The target is a YtkA-like domain-containing protein from Pseudomonadota.

Target sequence: MKPFWLLAAMATLLTAPLAAQAEDHTGHTMPGMNHGADPHASHGQTGMFMRTVEVDGIAVTFHVMPTTPDMDHGGTHNLMVKFAQGGGEVMPTGANSKVIHPGDVEESHMLMKMGGWWMAGYDLSAQGAHQIMVLFMTDDGAKHFTGIWYPNEP

Starting minibinder sequence: SRYPDNKEGEEKFIQDILENLFKKIKKVVKRIKKQAKKDGISKEELFKEFMEELPIVLKGLGLEPSDFDYEGYKKRIKKLFEE

Every structure and every effect on binding described here is predicted by computation, not measured.

Problem: The starting design is our reference, the best design so far. What does Ile25→Leu, in the binder's first helix, do to it?

Solution: Predicted binding stays about level, and the reference stands. Isoleucine rests against Leu13 of the target's helix, and so does leucine. The two are equally large and hydrophobic, so this contact seems indifferent to where the side chain branches.

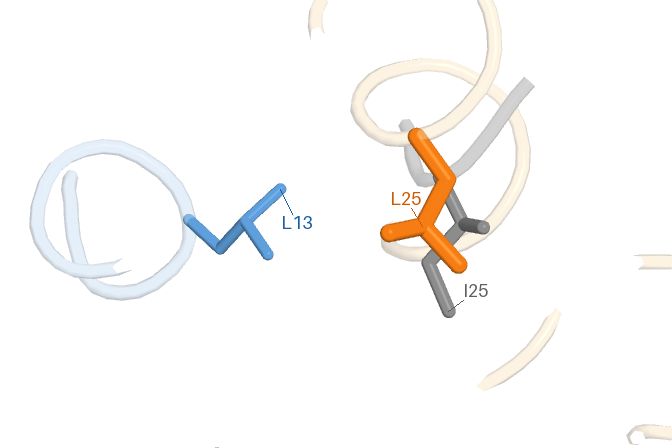
Ile25→Leu beside target Leu13, with the old side chain gray, the new one orange and target residues blue. Only one of the repeated predictions is pictured each time, with dashes for its possible hydrogen bonds; some don't hold up in repeat predictions, and the text doesn't count them.

Problem: Farther along that helix, how does Gln35→Glu fare?

Solution: The prediction is essentially unchanged, so Gln35 stays. Both side chains lie against the target's Trp5. The contact probably depends on their shared length and shape more than on the charge at the tip.

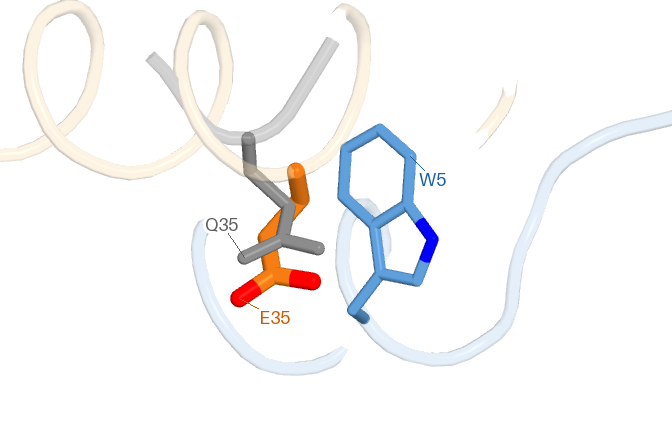
Gln35→Glu with target Trp5.

Problem: What follows from Asn6→Ser/Glu10→Tyr, in the binder's opening loop and first helix?

Solution: There is no clear predicted gain or loss, and neither is kept. Serine gives up asparagine's faint contact with target Phe145, while tyrosine meets the same target residues as glutamate, Leu135 and Phe145. Elsewhere, binder Tyr3 settles against target Gln131, and binder Lys12 forms a salt bridge to target Glu106 while nearing the like-charged Lys98. Together these shifts bring no net benefit.

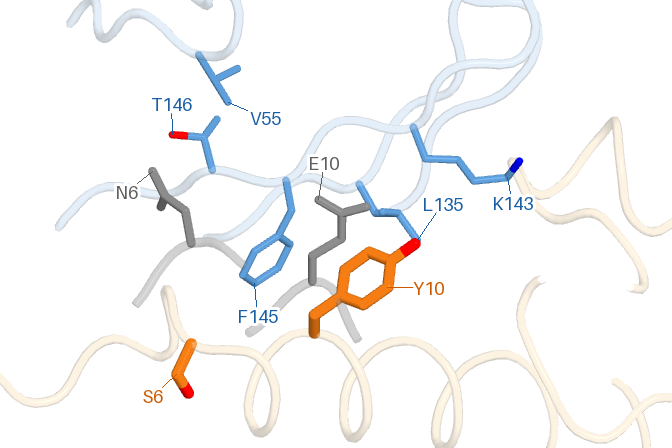
Asn6→Ser/Glu10→Tyr with target Val55, Leu135, Lys143, Phe145 and Thr146.

Problem: Does a larger side chain late in the first helix, Ala36→Ile, make a difference?

Solution: The design is predicted to bind much as before, and the reference is unchanged. Alanine only grazes target Trp5, and isoleucine finds no lasting partner. Binder Ile41 loses its own contact with Trp5, while new contacts appear at the target's Lys2 and Asn96. The extra bulk itself adds no interface.

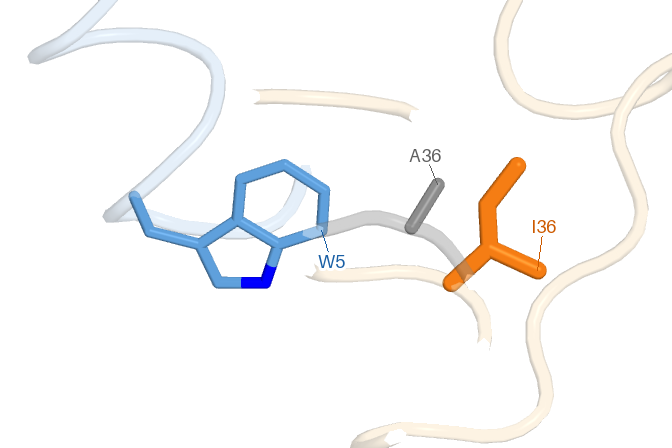
Ala36→Ile near target Trp5.

Problem: What happens with Tyr3→Ile, in the opening loop?

Solution: This round is a predicted draw, so Tyr3 remains. Tyrosine lies across Lys98, Ile100 and Met133 on the target's strands and makes a backbone hydrogen bond to its Gln131. Isoleucine merely brushes Gln131 and Met133. The contacts do not explain why giving up so much costs so little.

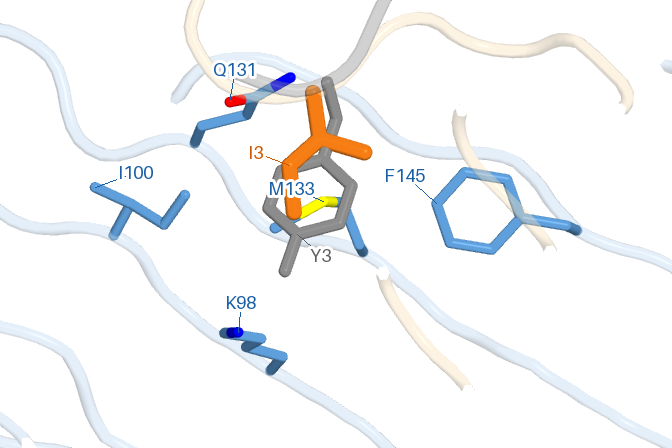
Tyr3→Ile with target Lys98, Ile100, Gln131, Met133 and Phe145.

Problem: On either side of that tyrosine, what does Arg2→Pro/Pro4→Met do?

Solution: It brings a predicted gain and becomes the reference. Position 2 loses its salt bridge to target Asp104, but Met4 reaches target Gln131, where proline had no steady contact. Binder Tyr3 leaves the target's Lys98, Ile100 and Met133. Binder Asn20 gains a hydrogen bond to target Ser108, and binder Lys12 pairs with target Glu106, close to Lys98. Moving the rigid proline may reshape the loop, but neither substitution can be credited alone.

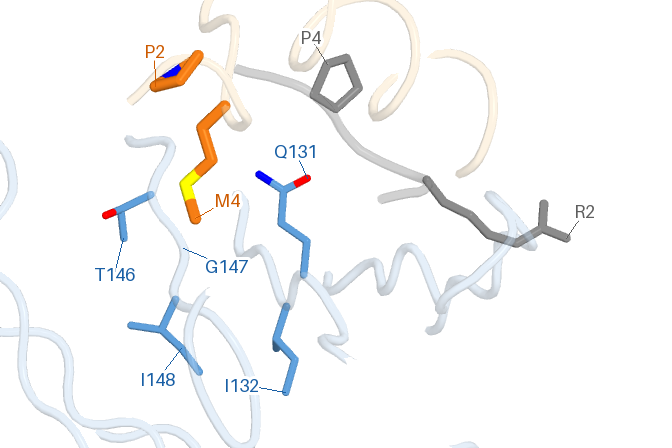
Arg2→Pro/Pro4→Met, with the old binder laid onto the new pose, near target Gln131, Ile132, Thr146, Gly147 and Ile148.

Problem: How does this reference respond to Asn20→Leu/Glu64→Gly, in the first helix and the loop after the second?

Solution: The result is a predicted loss, and the pair is dropped. Leucine cannot make asparagine's hydrogen bond to target Ser108 and only skims it and Met110. Glycine, lacking a side chain, keeps little of glutamate's contact with target Met137. Either could be responsible, and binder Tyr3 returning to target Ile100 does not compensate.

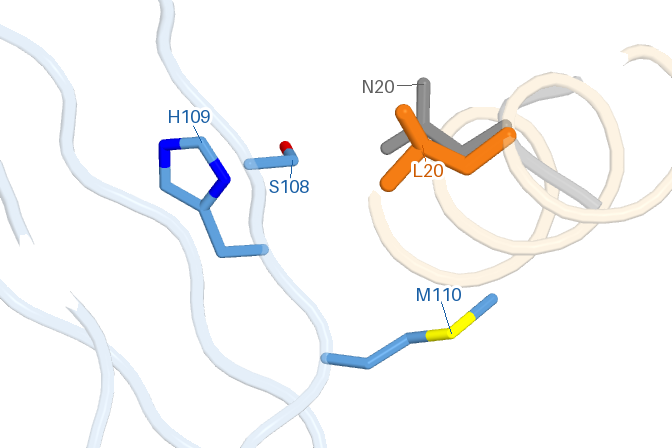
Asn20→Leu with target Ser108, His109 and Met110.

Problem: What comes of Gly60→Leu, in the binder's second helix?

Solution: Predicted binding suffers a loss, so glycine stays. Gly60 is in light contact with the target's Leu14, Thr93, Gly94 and Ala95, whereas leucine presses against Leu14 alone. A new hydrophobic contact sounds helpful, but a bulky side chain may prevent the close approach that glycine allows.

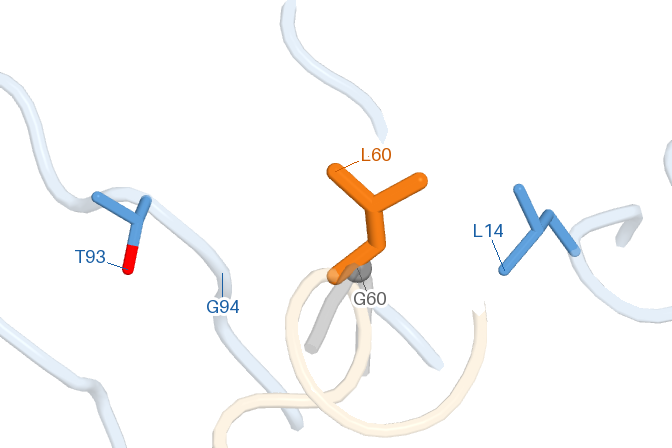
Gly60→Leu with target Leu14, Thr93 and Gly94.

Problem: What should we expect from Asn6→Glu/Phe13→Tyr, in the opening loop and first helix?

Solution: A large predicted loss rules the pair out. No reliable bound arrangement emerges, so the new contacts are unknown. In the reference, Asn6 just grazes target Phe145, while Phe13 nestles among the target's Asn96, Ser97, Lys98, Met133, Val134, Leu135 and Phe145. An added hydroxyl may fit poorly in so enclosed a site, though the new charge at position 6 could also contribute.

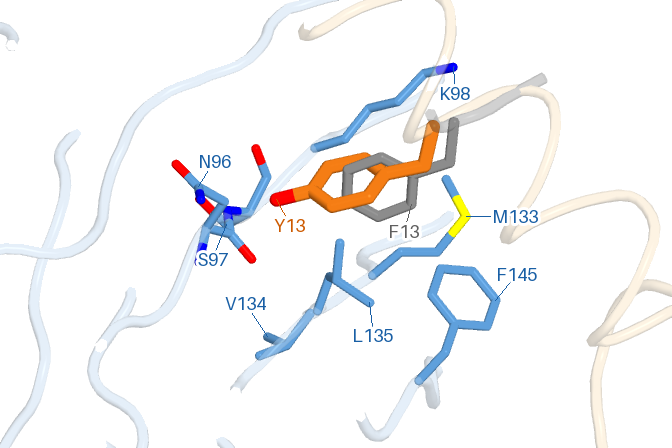
Phe13→Tyr with target Asn96, Ser97, Lys98, Met133, Val134, Leu135 and Phe145.

Problem: Does shortening an acid in the second helix, Glu49→Asp, matter?

Solution: The prediction hardly moves, and Glu49 is retained. Aspartate still touches target Lys2 and also meets target Leu6, but it loses the salt bridge to Lys2. Binder Glu52 and Glu53 also pair with that lysine, which may make this particular bridge dispensable.

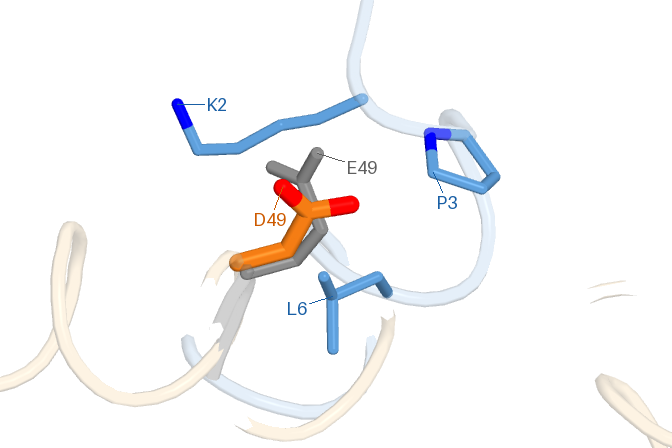
Glu49→Asp with target Lys2, Pro3 and Leu6.

Problem: Midway along the first helix, what is the effect of Lys24→Tyr?

Solution: The predicted loss is large, and Lys24 is kept. Lysine lies against target Leu13, and in the starting design it hydrogen-bonds to the backbone of target Thr15. With tyrosine, the complex cannot be modelled with confidence. A rigid ring may not fit where a slender, flexible chain does, but that remains an inference.

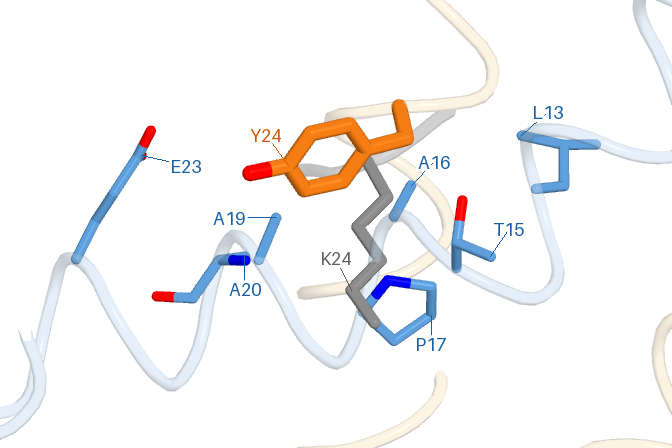
Lys24→Tyr with target Leu13, Thr15, Ala16, Pro17, Ala19, Ala20 and Glu23.

Problem: What does Phe13→Gln do by itself in the first helix?

Solution: It gives a predicted loss and is set aside. Glutamine hydrogen-bonds to the backbone of target Asn96 and still reaches Lys98, Leu135 and Phe145, but it lets go of Ser97, Met133 and Val134. The bond from binder Asn20 to target Ser108 also disappears. A new hydrogen bond apparently cannot replace a nonpolar ring filling this site.

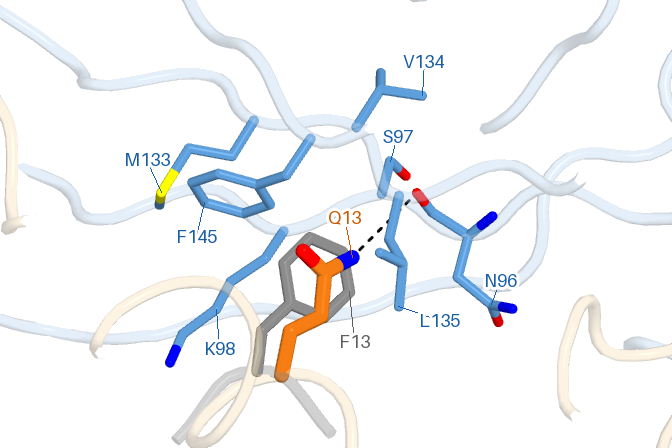
Phe13→Gln with target Asn96, Ser97, Lys98, Met133, Val134, Leu135 and Phe145.

Problem: How does trimming the second helix's Leu46→Ala turn out?

Solution: Predicted binding holds steady, and the reference stays. Leucine leans on target Trp5, whereas alanine only brushes target Leu6. Meanwhile, binder Ile32 gains contact with target Ala9, and binder Phe50 with target Leu13. These adjustments may offset the missing bulk.

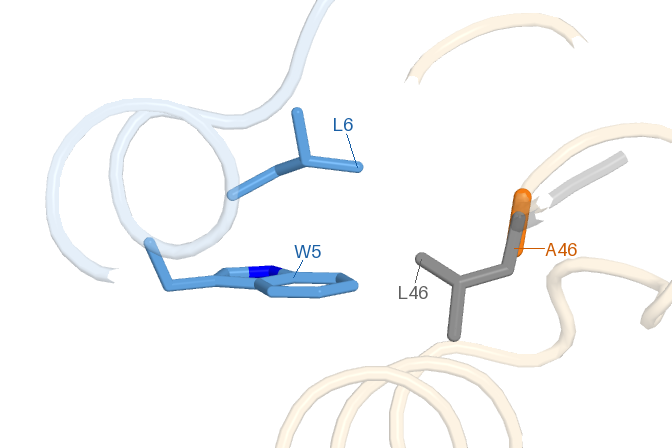
Leu46→Ala with target Trp5 and Leu6.

Problem: What about exchanging charge for a hydrophobic group in the first helix, Arg31→Leu?

Solution: No appreciable change is predicted, so Arg31 remains. Arginine has only glancing contact with the target's Ala9 and Thr12, and leucine has no steady contact at all. The position seems too peripheral for its chemistry to count.

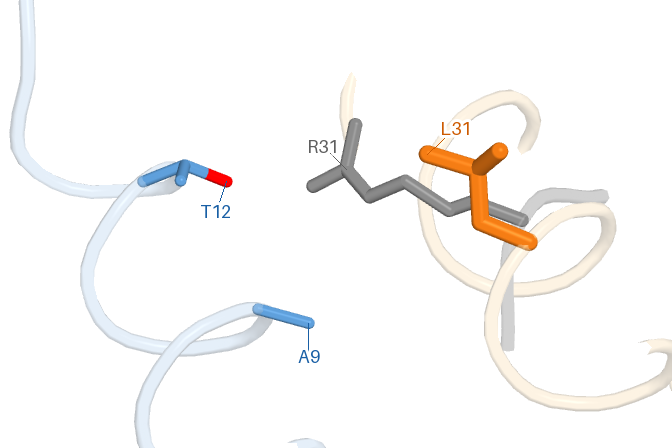
Arg31→Leu near target Ala9 and Thr12.

Problem: With a substitution in each helix, how does Asp39→Asn/Glu53→Tyr compare?

Solution: The pair shows a predicted loss and is not carried forward. Asn39 loses aspartate's hydrogen bond to target Trp5. Tyr53 keeps contact with the target's Leu7 and Met10 but gives up Lys2, salt bridge included. Added contacts from the binder's Ser1 and Tyr3 do not make up the difference. Losing either acid could explain the result.

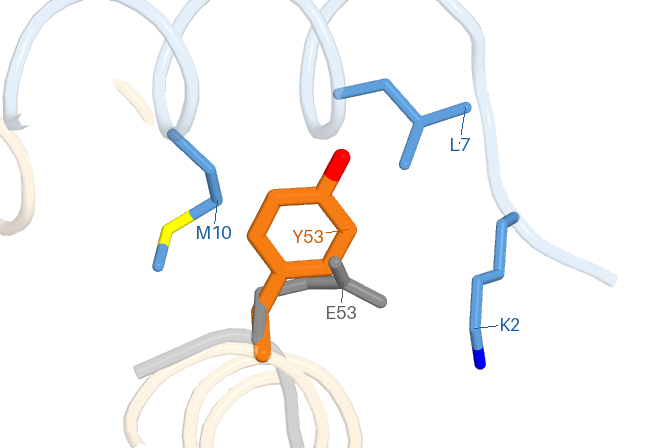
Glu53→Tyr with target Lys2, Leu7 and Met10.

Problem: Back in the opening loop, what does Asp5→Leu do?

Solution: This round yields a large predicted gain and a new reference. Aspartate scarcely reaches target Phe145, while leucine lies against Phe145, Thr146 and Gly147. A nonpolar side chain probably suits this stretch of strand better than a charge that prefers water. The loop also settles, with binder Pro2 against target Trp149 and binder Tyr3 against target Lys98 and Ile100. Binder Lys12 moves away from both Glu106 and Lys98 of the target.

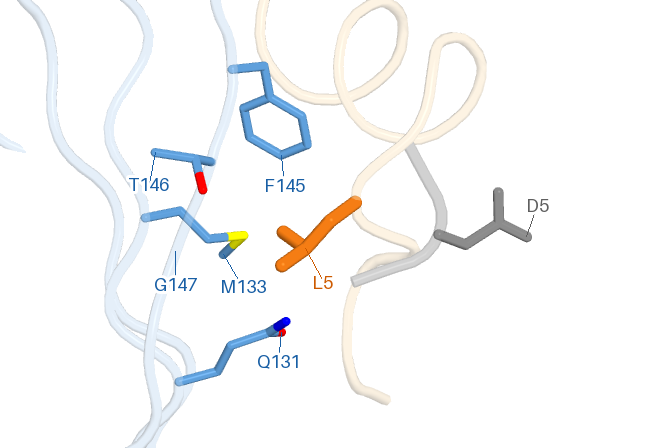
Asp5→Leu with target Gln131, Met133, Phe145, Thr146 and Gly147.

Problem: With Leu5 in place, what follows from Phe50→Asn in the second helix?

Solution: We see a predicted loss, and Phe50 stays. The ring rests on target Met10; asparagine instead touches target Leu6 and hydrogen-bonds to its backbone. Neighbouring contacts shift too, with binder Leu21 and Ile25 losing target Leu13. The large hydrophobic group may help hold the binder's helices in position around the target's helix.

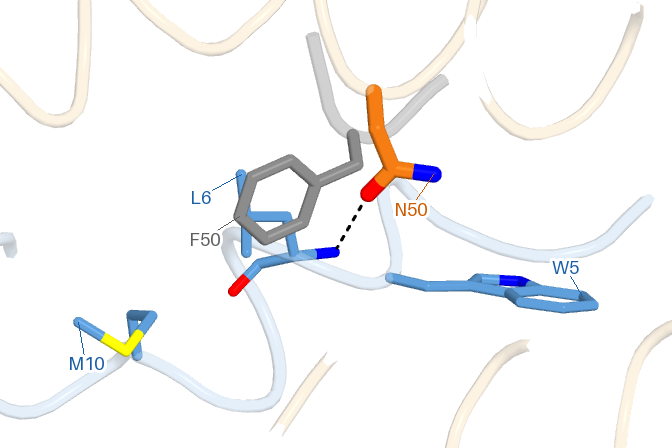
Phe50→Asn with target Trp5, Leu6 and Met10.

Problem: Does swapping one positive residue for another in the first helix, Lys12→Arg, change anything?

Solution: Arginine delivers a predicted gain and joins the reference. Lysine has no steady partner at this point, whereas arginine forms a salt bridge to target Glu106, despite the nearby positive charge of target Lys98. Its longer reach and broad charged group may make the pairing easier. Binder Leu5 also gains target Met133, and binder Val57 gains target Met10.

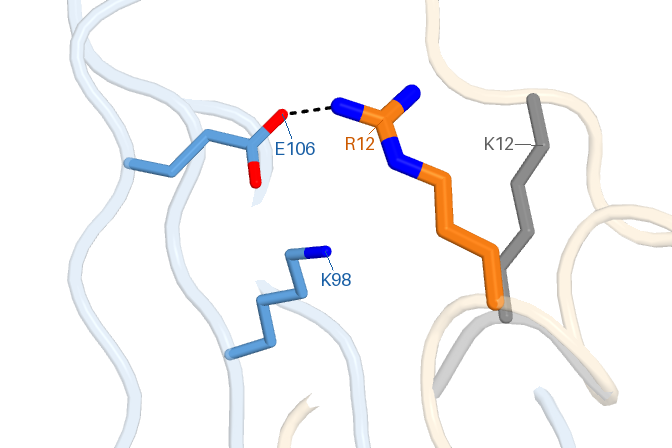
Lys12→Arg with target Lys98 and Glu106.

Problem: What do rings in the opening loop and second helix, Leu5→Phe/Gly60→His, produce?

Solution: The outcome is a predicted loss, so both are discarded. Phe5 keeps the target's Phe145, Thr146 and Gly147 but trades Met133 for Gln131. His60 presses on target Leu14 and leaves Thr93 and Gly94, and the bond from binder Asn20 to target Ser108 is lost. The earlier loss with Gly60→Leu makes position 60 a suspect, but the effect of Phe5 cannot be separated.

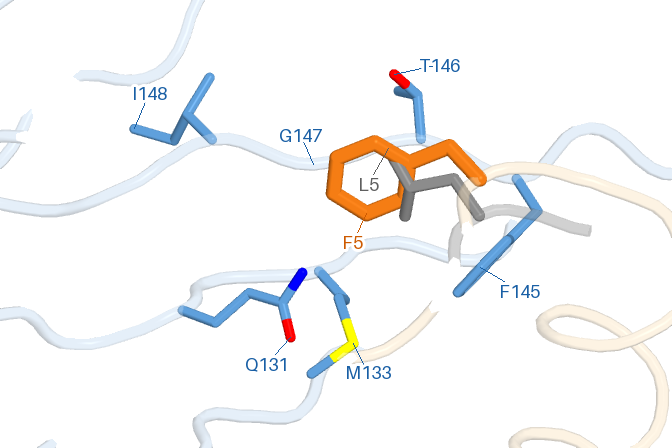
Leu5→Phe with target Gln131, Met133, Phe145, Thr146, Gly147 and Ile148.

The best design overall carries Arg2→Pro/Pro4→Met/Asp5→Leu/Lys12→Arg. It shows a large predicted gain over the start, with a confidently modelled interface.

Final sequence: SPYMLNKEGEERFIQDILENLFKKIKKVVKRIKKQAKKDGISKEELFKEFMEELPIVLKGLGLEPSDFDYEGYKKRIKKLFEE

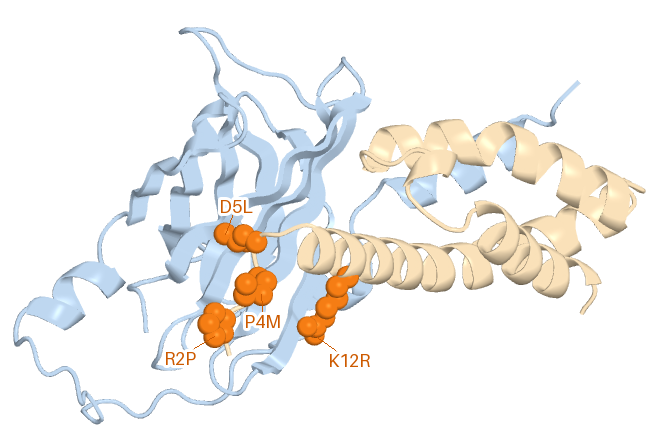
The final complex, with the target pale blue, the binder pale orange and side chains that differ from the start as orange spheres.

What does this target want from a binder? On its strands, the predictions favor leucine at binder position 5 against Met133 and Phe145, phenylalanine at 13 in the site between Asn96 and Leu135, and arginine at 12 opposite Glu106. Pro2 and Met4 are favored as a pair. Along the target's helix, the predictions favor a flexible lysine at binder position 24 and a large hydrophobic group at 50. They also support keeping the binder's Asn20, Asp39, Glu53 and Glu64, though these are tested only in pairs.

They disfavor bulk at binder position 60, tyrosine at 24, aspartate at 5, and polar replacements for Phe13 or Phe50, even when a new hydrogen bond forms. Binder positions 25, 31, 35, 36, 46 and 49 tolerate the substitutions tried, while the predicted gains come from the opening loop and the start of the first helix, facing the target's strands.